# Reviewing a minibinder for a Meloidogyne incognita homeobox protein

A tryptophan sits in the middle of the binding site on this homeobox domain-containing protein from Meloidogyne incognita. Its helix also presents polar and basic side chains, while another helix contributes leucines, an isoleucine and glutamates. The binder is a three-helix miniprotein of 79 residues.

Target sequence: MFSEKSLISLLEHRFSEQKYLASTERALLASQLKIRDGQVKTWFQNRRTKWRRKIDEEESKKKSERK

Starting binder: SLDGLDEDQRENAILLLLRILISRLERLIRRRRAAGDRRAARRYRRQFRRAARTLREAKRAAGLPPTEEDRAIYRRAAQ

Backbone model:
């Protein structure tokens, strides 16, 4: 049984290595973490949205700083 | 405890934990109804409605659009 801290740490670690999981990989991870496949799916979706947004912000800052 | 996470990481962790709680509450409601324990089922349903409201608010605060799974939760909470 995973504590909340361990669950989140494992998900963040996996995301740092792999931004997208195939459905079989996602199902295996969900089974390992003892949560539902849809919960992992949504977590990765949200995490990618935040990650992409941060990349876009950095690109915008770089462009505005070049003169 | 969510120490050591940046704000975005913390927000996404809270959303996951709320969805896990919601799933657990819905299972408890079903089990109590099947056992004929209407009083316990009503107590869990109140908790479920609170958690669904909290999820909606937390997603809005995080700037994340609701998923179809989120919208299904909101519909069930409104019933």
């Amino acid at each position: 049984m995973f504590s909340e801290k361990s669950l989140i740490s494992l998900l963040e670690h996996r995301f740092s290595e792999q931004k997208y999981l195939a459905s079989t990989e996602r199902a295996l991870l969900a089974s390992q973490l003892k949560i539902r496949d849809g919960q992992v799916k949504t977590w990765f979706q949200n995490r990618r949205t935040k990650w992409r947004r941060k990349i876009d912000e950095e690109e915008s800052k770089k462009k505005s700083e070049r003169k | 405890s969510l120490d050591g996470l940046d704000e975005d990481q913390r927000e996404n962790a809270i959303l996951l934990l709320l969805r896990i709680l919601i799933s657990r509450l819905e299972r408890l409601i079903r089990r109590r109804r099947a056992a004929g324990d209407r009083r316990a089922a009503r107590r869990y349903r109140r908790q479920f409605r609170r958690a669904a409201r909290t999820l909606r608010e937390a997603k809005r605060a995080a700037g994340l659009p609701p998923t179809e799974e989120d919208r299904a939760i909101y519909r069930r909470a409104a019933q």

All structures and binding changes described here come from computation, with nothing measured in the lab.

At the start, the binder's first helix lays Leu16 against target Leu7, Gln39 and Trp43, and pairs Asp8 and Glu11 with target Lys50. The end of the binder's second helix, the following loop and its third helix also reach the target. Each variant is built on the current lead, and all mutations are in the binder.

## 1. L16F

Binder Leu16, which rests against target Leu7, Gln39 and Trp43, becomes phenylalanine. The mutation compromises predicted affinity for the target and is dropped. The ring keeps those neighbours and adds target Ile8, Leu11 and Ile35, but binder Asn12 loses its hydrogen bond to target Asn46. The extra bulk may shift how the first helix sits.

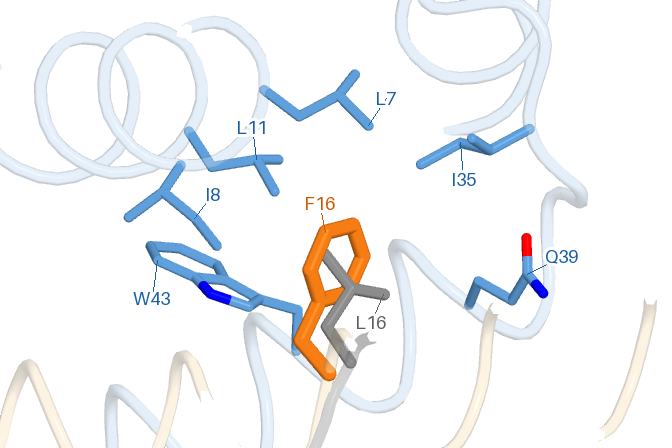
L16F beside target Leu7, Gln39 and Trp43, with the old side chain gray, the new one orange and target residues blue. Dashes in these pictures mark polar contacts in a single prediction; a bond that most other predictions lack is treated as absent in the text.

## 2. E11Q

Glutamine replaces binder Glu11, a first-helix salt-bridge partner of target Lys50. With E11Q, the modelled complex seems just as tightly bound, and the lead is unchanged. The amide hydrogen-bonds to the same lysine, suggesting that a neutral polar partner is enough here.

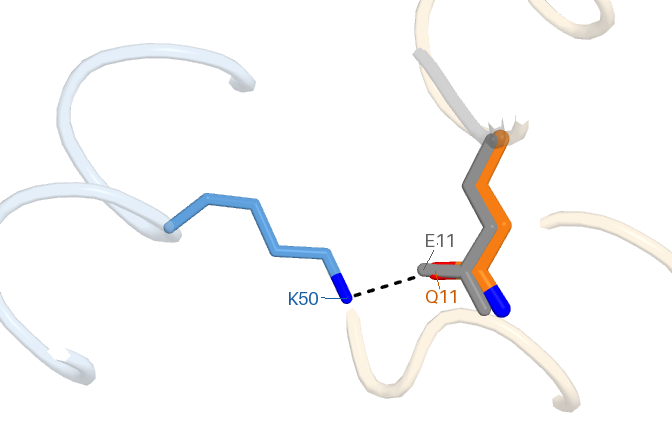
E11Q beside target Lys50.

## 3. A62Y

Binder Ala62 ends the second helix and hydrogen-bonds through its backbone to target Lys50. Here it becomes tyrosine. Relative to the current lead, A62Y strengthens the predicted association and is carried forward. The backbone bond persists and no new contact appears, so the contacts do not explain the gain.

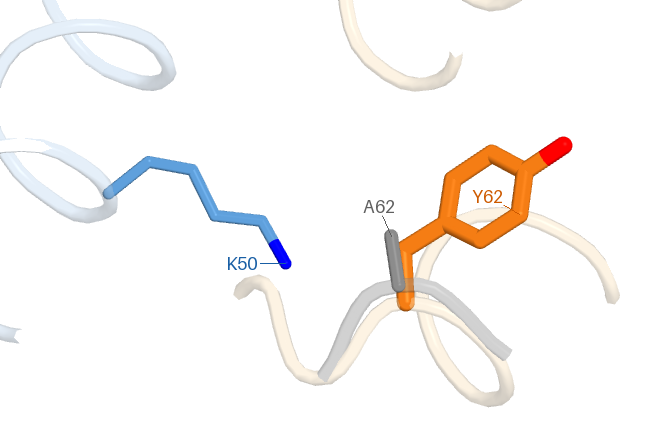
A62Y beside target Lys50.

## 4. D70Q

In the binder's third helix, Asp70 only grazes target Thr42 and is changed to glutamine. The mutation is predicted to compromise affinity and is set aside. The glutamine's contact is equally faint, although binder Arg19 and Ser23 gain hydrogen bonds to target Gln39. Losing a negative charge near a basic target helix may outweigh those additions.

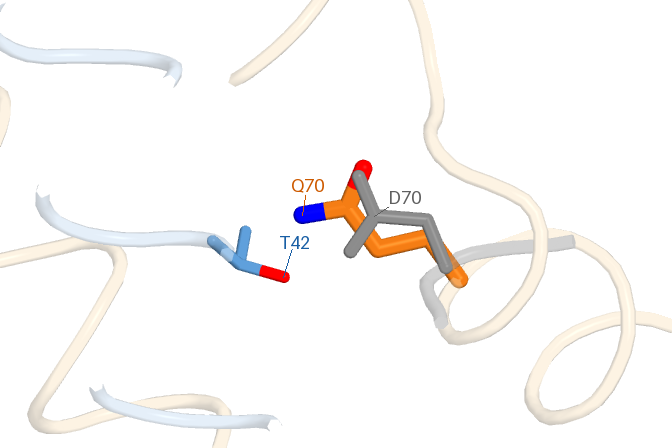
D70Q near target Thr42.

## 5. E69L

Leucine replaces binder Glu69, which hydrogen-bonds from the third helix to target Thr42. With E69L, the modelled complex seems far more loosely bound, so the glutamate stays. Leucine lies against target Gly38 and cannot make the hydrogen bond. A hydrocarbon probably suits this polar, positively charged neighbourhood poorly.

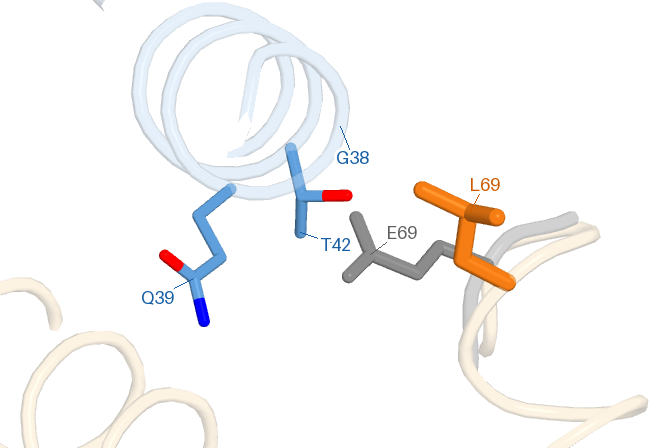
E69L with target Gly38, Gln39 and Thr42.

## 6. E11R, L17V and L64V

Binder Glu11, paired with target Lys50, becomes arginine. Valines replace binder Leu17, which touches target Glu4, and the binder's loop residue Leu64, which covers target Asn46, Thr49 and Lys50. Together they greatly weaken the predicted association and are discarded. The binder cannot be placed reliably, so its new contacts are unknown. Charge repulsion and lost packing are both plausible causes.

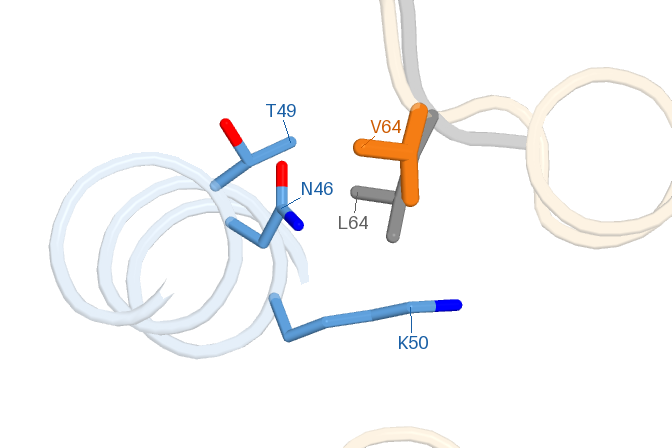
L64V, overlaid on the earlier design's pose, with target Asn46, Thr49 and Lys50.

## 7. D3N, R19K and D70S

Binder Asp3 lies in a loop with no lasting target contact, Arg19 meets target Gln39 and Thr42 from the first helix, and Asp70 skims target Thr42. Changing them to asparagine, lysine and serine severely compromises predicted affinity, and none is kept. No dependable binding geometry emerges. Removing acidic residues from an arginine-rich binder might hurt against a basic site, but no single mutation can be blamed.

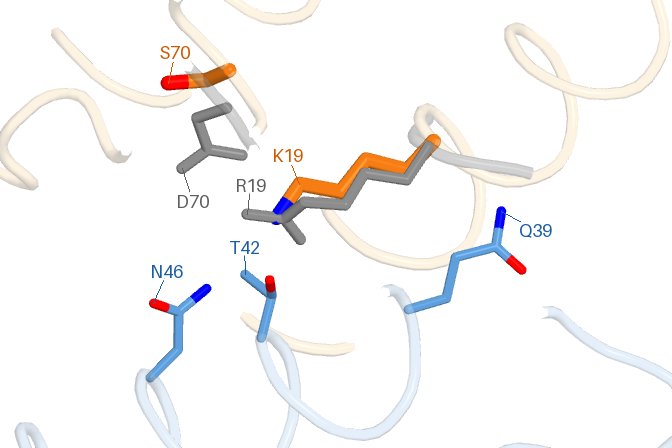
R19K and D70S with target Gln39, Thr42 and Asn46.

## 8. L15N

Binder Leu15, a first-helix residue in marginal contact with target Asn46, becomes asparagine. With L15N, the modelled complex seems much more loosely bound, and the lead stands. The asparagine finds no steady partner. Binder Leu17 gains contact with target Ile8, but binder Leu5, Leu16 and Arg19 lose their packing against target Leu7, Ile8 or Thr42. Such scattered changes suggest that the original leucine helps position the helix.

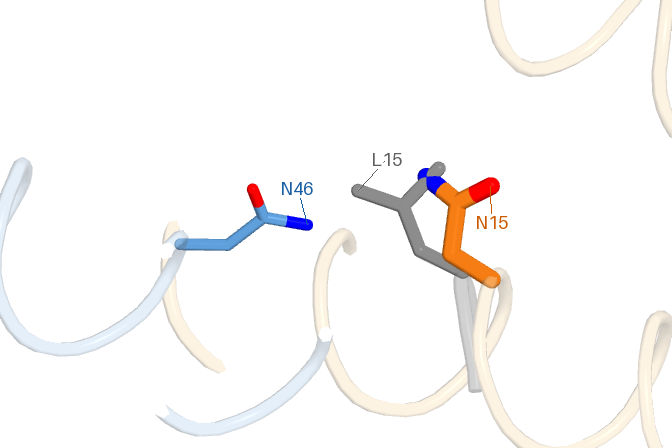
L15N near target Asn46.

## 9. L15M

The same binder leucine, at the fringe of target Asn46, now becomes methionine. Relative to the current lead, L15M weakens the predicted association and is dropped. Methionine makes no lasting target contact. Binder Leu17 again reaches target Ile8, while binder Asp8, Asn12 and Leu16 lose interactions with target Lys50, Asn46 and Leu7, respectively. Leucine's shape seems to matter as well as its hydrophobicity.

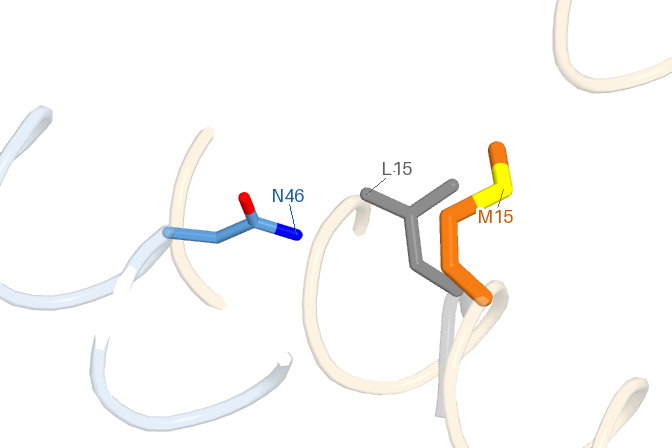
L15M near target Asn46.

## 10. E11Q, R19M and D70Q

Glutamines replace binder Glu11, paired with target Lys50, and binder Asp70, just within reach of target Thr42. Methionine replaces binder Arg19, which contacts target Gln39 and Thr42. The mutations boost predicted affinity, and all three join the lead.

Binder Gln11 hydrogen-bonds to target Lys50. Binder Met19 keeps the backbone bond to target Gln39 and nestles against that residue and target Thr42. Binder Gln70 also settles onto the threonine, and binder Ser23 gains a hydrogen bond to target Gln39. Since E11Q alone is neutral and D70Q alone unfavorable, methionine may be responsible, but it is never tested separately and the mutations may cooperate.

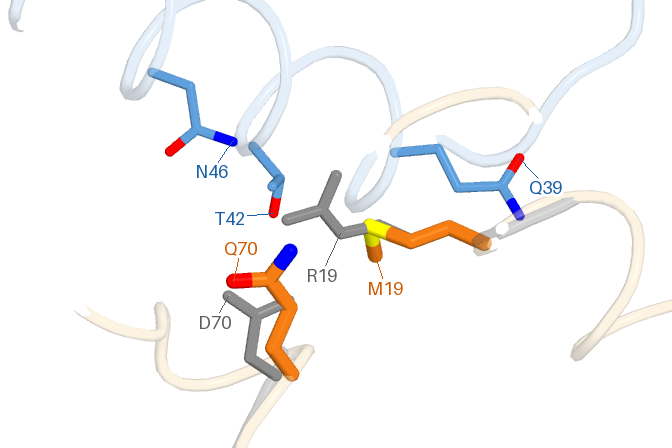
R19M and D70Q with target Gln39, Thr42 and Asn46.

## 11. N12M, A13I and L17N

In the binder's first helix, Asn12 touches target Trp43 and hydrogen-bonds to its backbone, Ala13 meets target Ile8, and Leu17 meets target Glu4. With methionine, isoleucine and asparagine in their places, the modelled complex seems more loosely bound, and the variant is set aside.

The methionine spreads across target Trp43, Asn46, Arg47 and Lys50, the isoleucine adds target Glu4, and the asparagine hydrogen-bonds to that glutamate. However, binder Leu16 and Ser23 lose their links to target Gln39, and binder Tyr62 its bond to target Lys50. Bulkier side chains may win local contacts while unseating others.

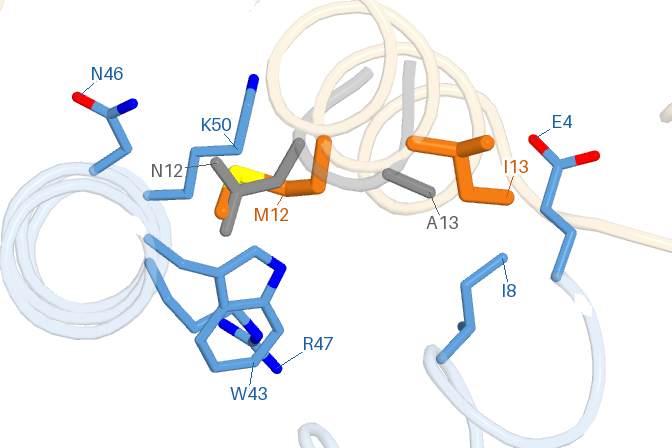
N12M and A13I with target Glu4, Ile8, Trp43, Asn46, Arg47 and Lys50.

## 12. E69Q

Binder Glu69, which in the current lead lies against target Gly38, becomes glutamine. E69Q weakens the predicted association and is not kept. The glycine contact survives and the side chain is nearly the same size, which points to lost charge as the cause, perhaps because target Lys41 is nearby.

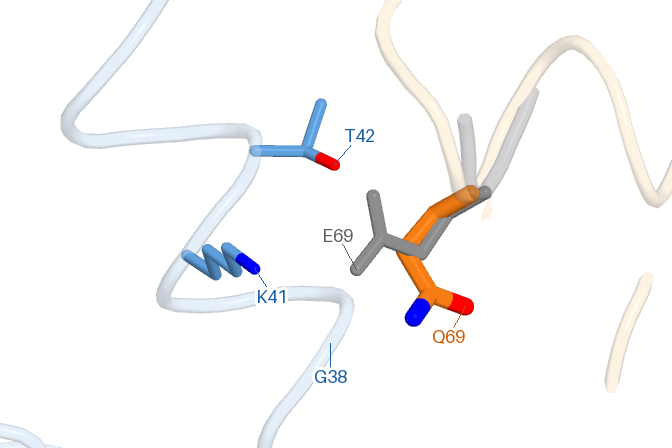
E69Q with target Gly38, Lys41 and Thr42.

## 13. E69T

Threonine now replaces binder Glu69 beside target Gly38. The mutation compromises expected affinity, so glutamate remains. The shorter residue has no steady target contact. Binder Met19 also loses its packing with target Gln39 and Thr42, and binder Thr67 its hydrogen bond to the latter. Charge again seems important, possibly along with reach.

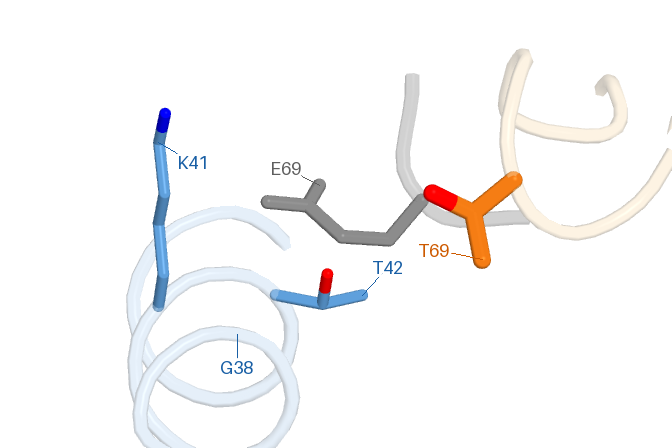
E69T with target Gly38, Lys41 and Thr42.

## 14. K59L

Binder Lys59, which hydrogen-bonds from the second helix to target Asn46, becomes leucine. With K59L, the modelled complex seems more tightly bound, and this becomes the current lead. Leucine has no lasting contact with the target, while binder Asn12 moves from target Trp43 to Arg47. Removing a positive charge near the basic helix, or steadying the binder's fold, could account for a gain that the contacts leave unexplained.

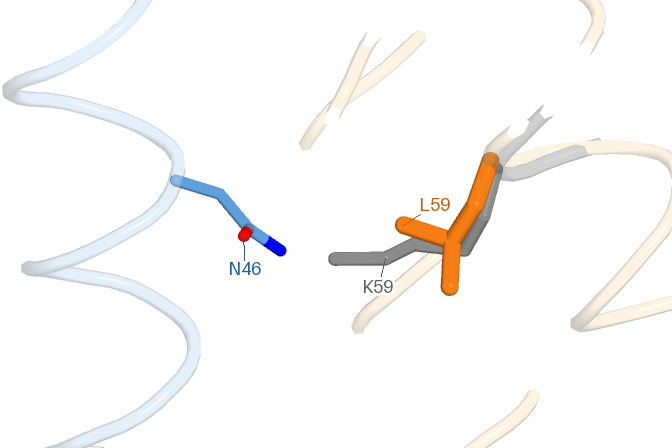
K59L near target Asn46.

## 15. L5Y

Tyrosine replaces Leu5, which leans on target Ile8 from the binder's opening loop. L5Y leaves the predicted association about the same and is not adopted. The ring retains that contact and adds a hydrogen bond to the backbone of target Ser9. At this edge of the site, the bond may merely replace one to water.

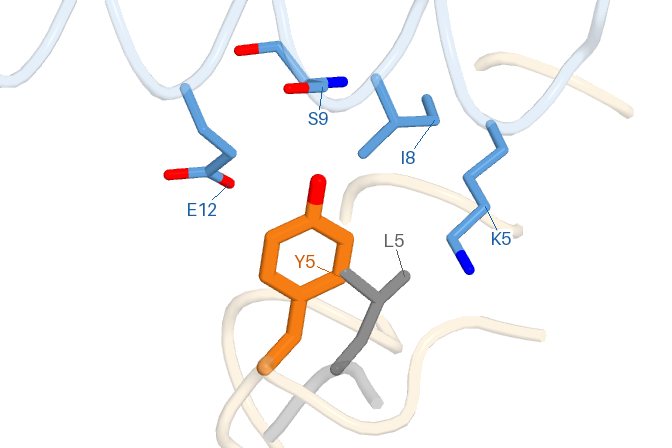
L5Y with target Lys5, Ile8, Ser9 and Glu12.

## 16. M19E

Binder Met19, resting on target Thr42 with its backbone bonded to target Gln39, becomes glutamate. The mutation compromises predicted affinity and is dropped. The backbone bond remains, but the threonine contact disappears. A carboxylate is probably less suited than methionine to covering this spot, despite the target's positive charge.

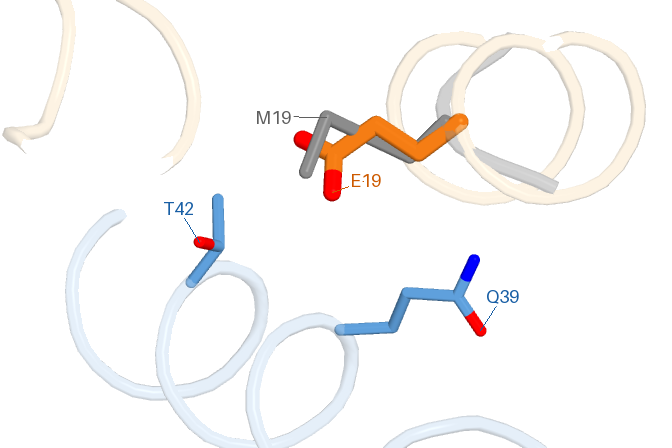
M19E with target Gln39 and Thr42.

## 17. G4D, L17N and Y62E

The binder's loop residue Gly4 has no steady partner, its Leu17 touches target Glu4, and its Tyr62 backbone bonds to target Lys50. With aspartate, asparagine and glutamate in their places, the modelled complex seems far more loosely bound, and the lead stands.

Binder Asp4 stays free, binder Asn17 hydrogen-bonds to target Glu4, and binder Glu62 forms a salt bridge to target Lys50 and a backbone bond to target Arg53. Among other shifts, binder Asp8 loses its hold on that lysine. The acids may compete, though losing the tyrosine or leucine could matter as much.

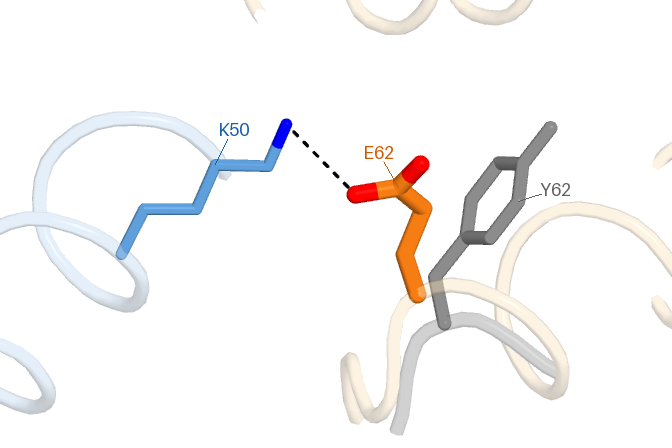
Y62E beside target Lys50.

## 18. T67N

Asparagine replaces binder Thr67, a loop residue that fits against target Thr42 and Gln45 and hydrogen-bonds to the former. Relative to the current lead, T67N weakens the predicted association and is discarded. Asparagine hydrogen-bonds to both partners but loses the packing, and binder Gln70 slips off target Thr42. Although binder Asn12 regains target Trp43, the snug fit of the loop seems to count for more.

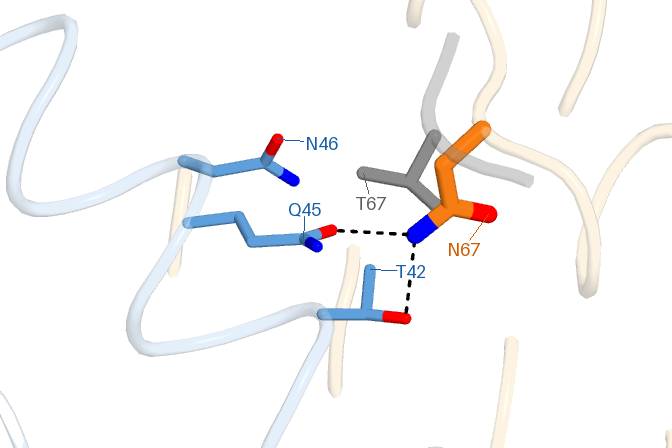
T67N with target Thr42, Gln45 and Asn46.

## 19. L5I, L17Q and S23I

Binder Leu5 and Leu17 touch target Ile8 and Glu4, respectively, while binder Ser23 hydrogen-bonds from the first helix to target Gln39. Changing them to isoleucine, glutamine and isoleucine severely compromises predicted affinity, and none is kept. The binder's placement is too uncertain to read contacts from. Isoleucine cannot make serine's side-chain bond, but the individual effects remain unresolved.

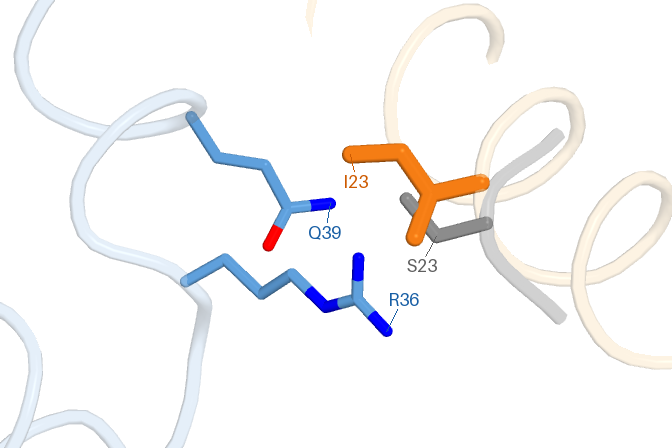
S23I with target Arg36 and Gln39.

## The resulting design

The best design is variant 14, which carries E11Q, R19M, K59L, A62Y and D70Q. It is predicted to bind far better than the starting binder, and its interface is modelled with confidence.

Final binder: SLDGLDEDQRQNAILLLLMILISRLERLIRRRRAAGDRRAARRYRRQFRRAARTLREALRAYGLPPTEEQRAIYRRAAQ

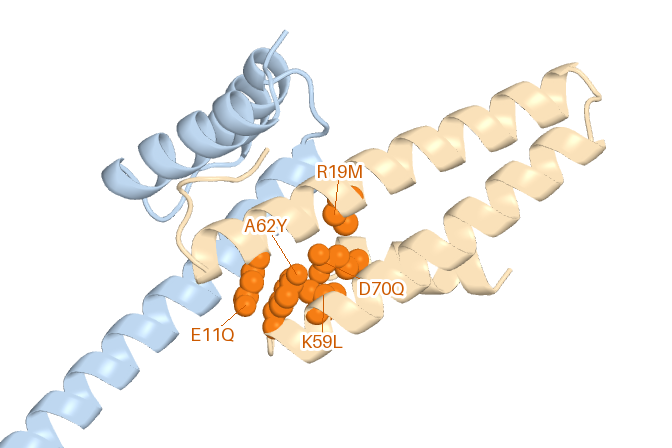
The final complex, with the target pale blue, the binder pale orange and side chains that differ from the start as orange spheres.

## What this target wants

Along the binder's first helix, the predictions favor leucine over phenylalanine at position 16, facing target Leu7, Gln39 and Trp43. They also favor leucine at 15, despite its slight contact. Binder Leu5, Ala13, Leu17 and Ile20 supply the surrounding nonpolar surface. Every variant replacing Leu17 fares worse, though always alongside other mutations.

Around target Gln39 and Thr42, the favored arrangement is uncharged and close fitting: binder Met19 together with Gln70, plus the small hydroxyl residues Ser23 and Thr67. Binder position 69 does best as glutamate, which in the final model forms a salt bridge with target Lys41.

Target Lys50 is held by binder Asp8, glutamine or glutamate at 11, Leu64 and the backbone of residue 62. The predictions prefer tyrosine at 62 and leucine at 59, although neither side chain has a clear target partner.

They disfavor a neutral replacement at binder position 69, glutamate at 19 and asparagine at 67. Added contacts alone are a poor guide, since several variants gain them while losing others and are expected to bind more weakly.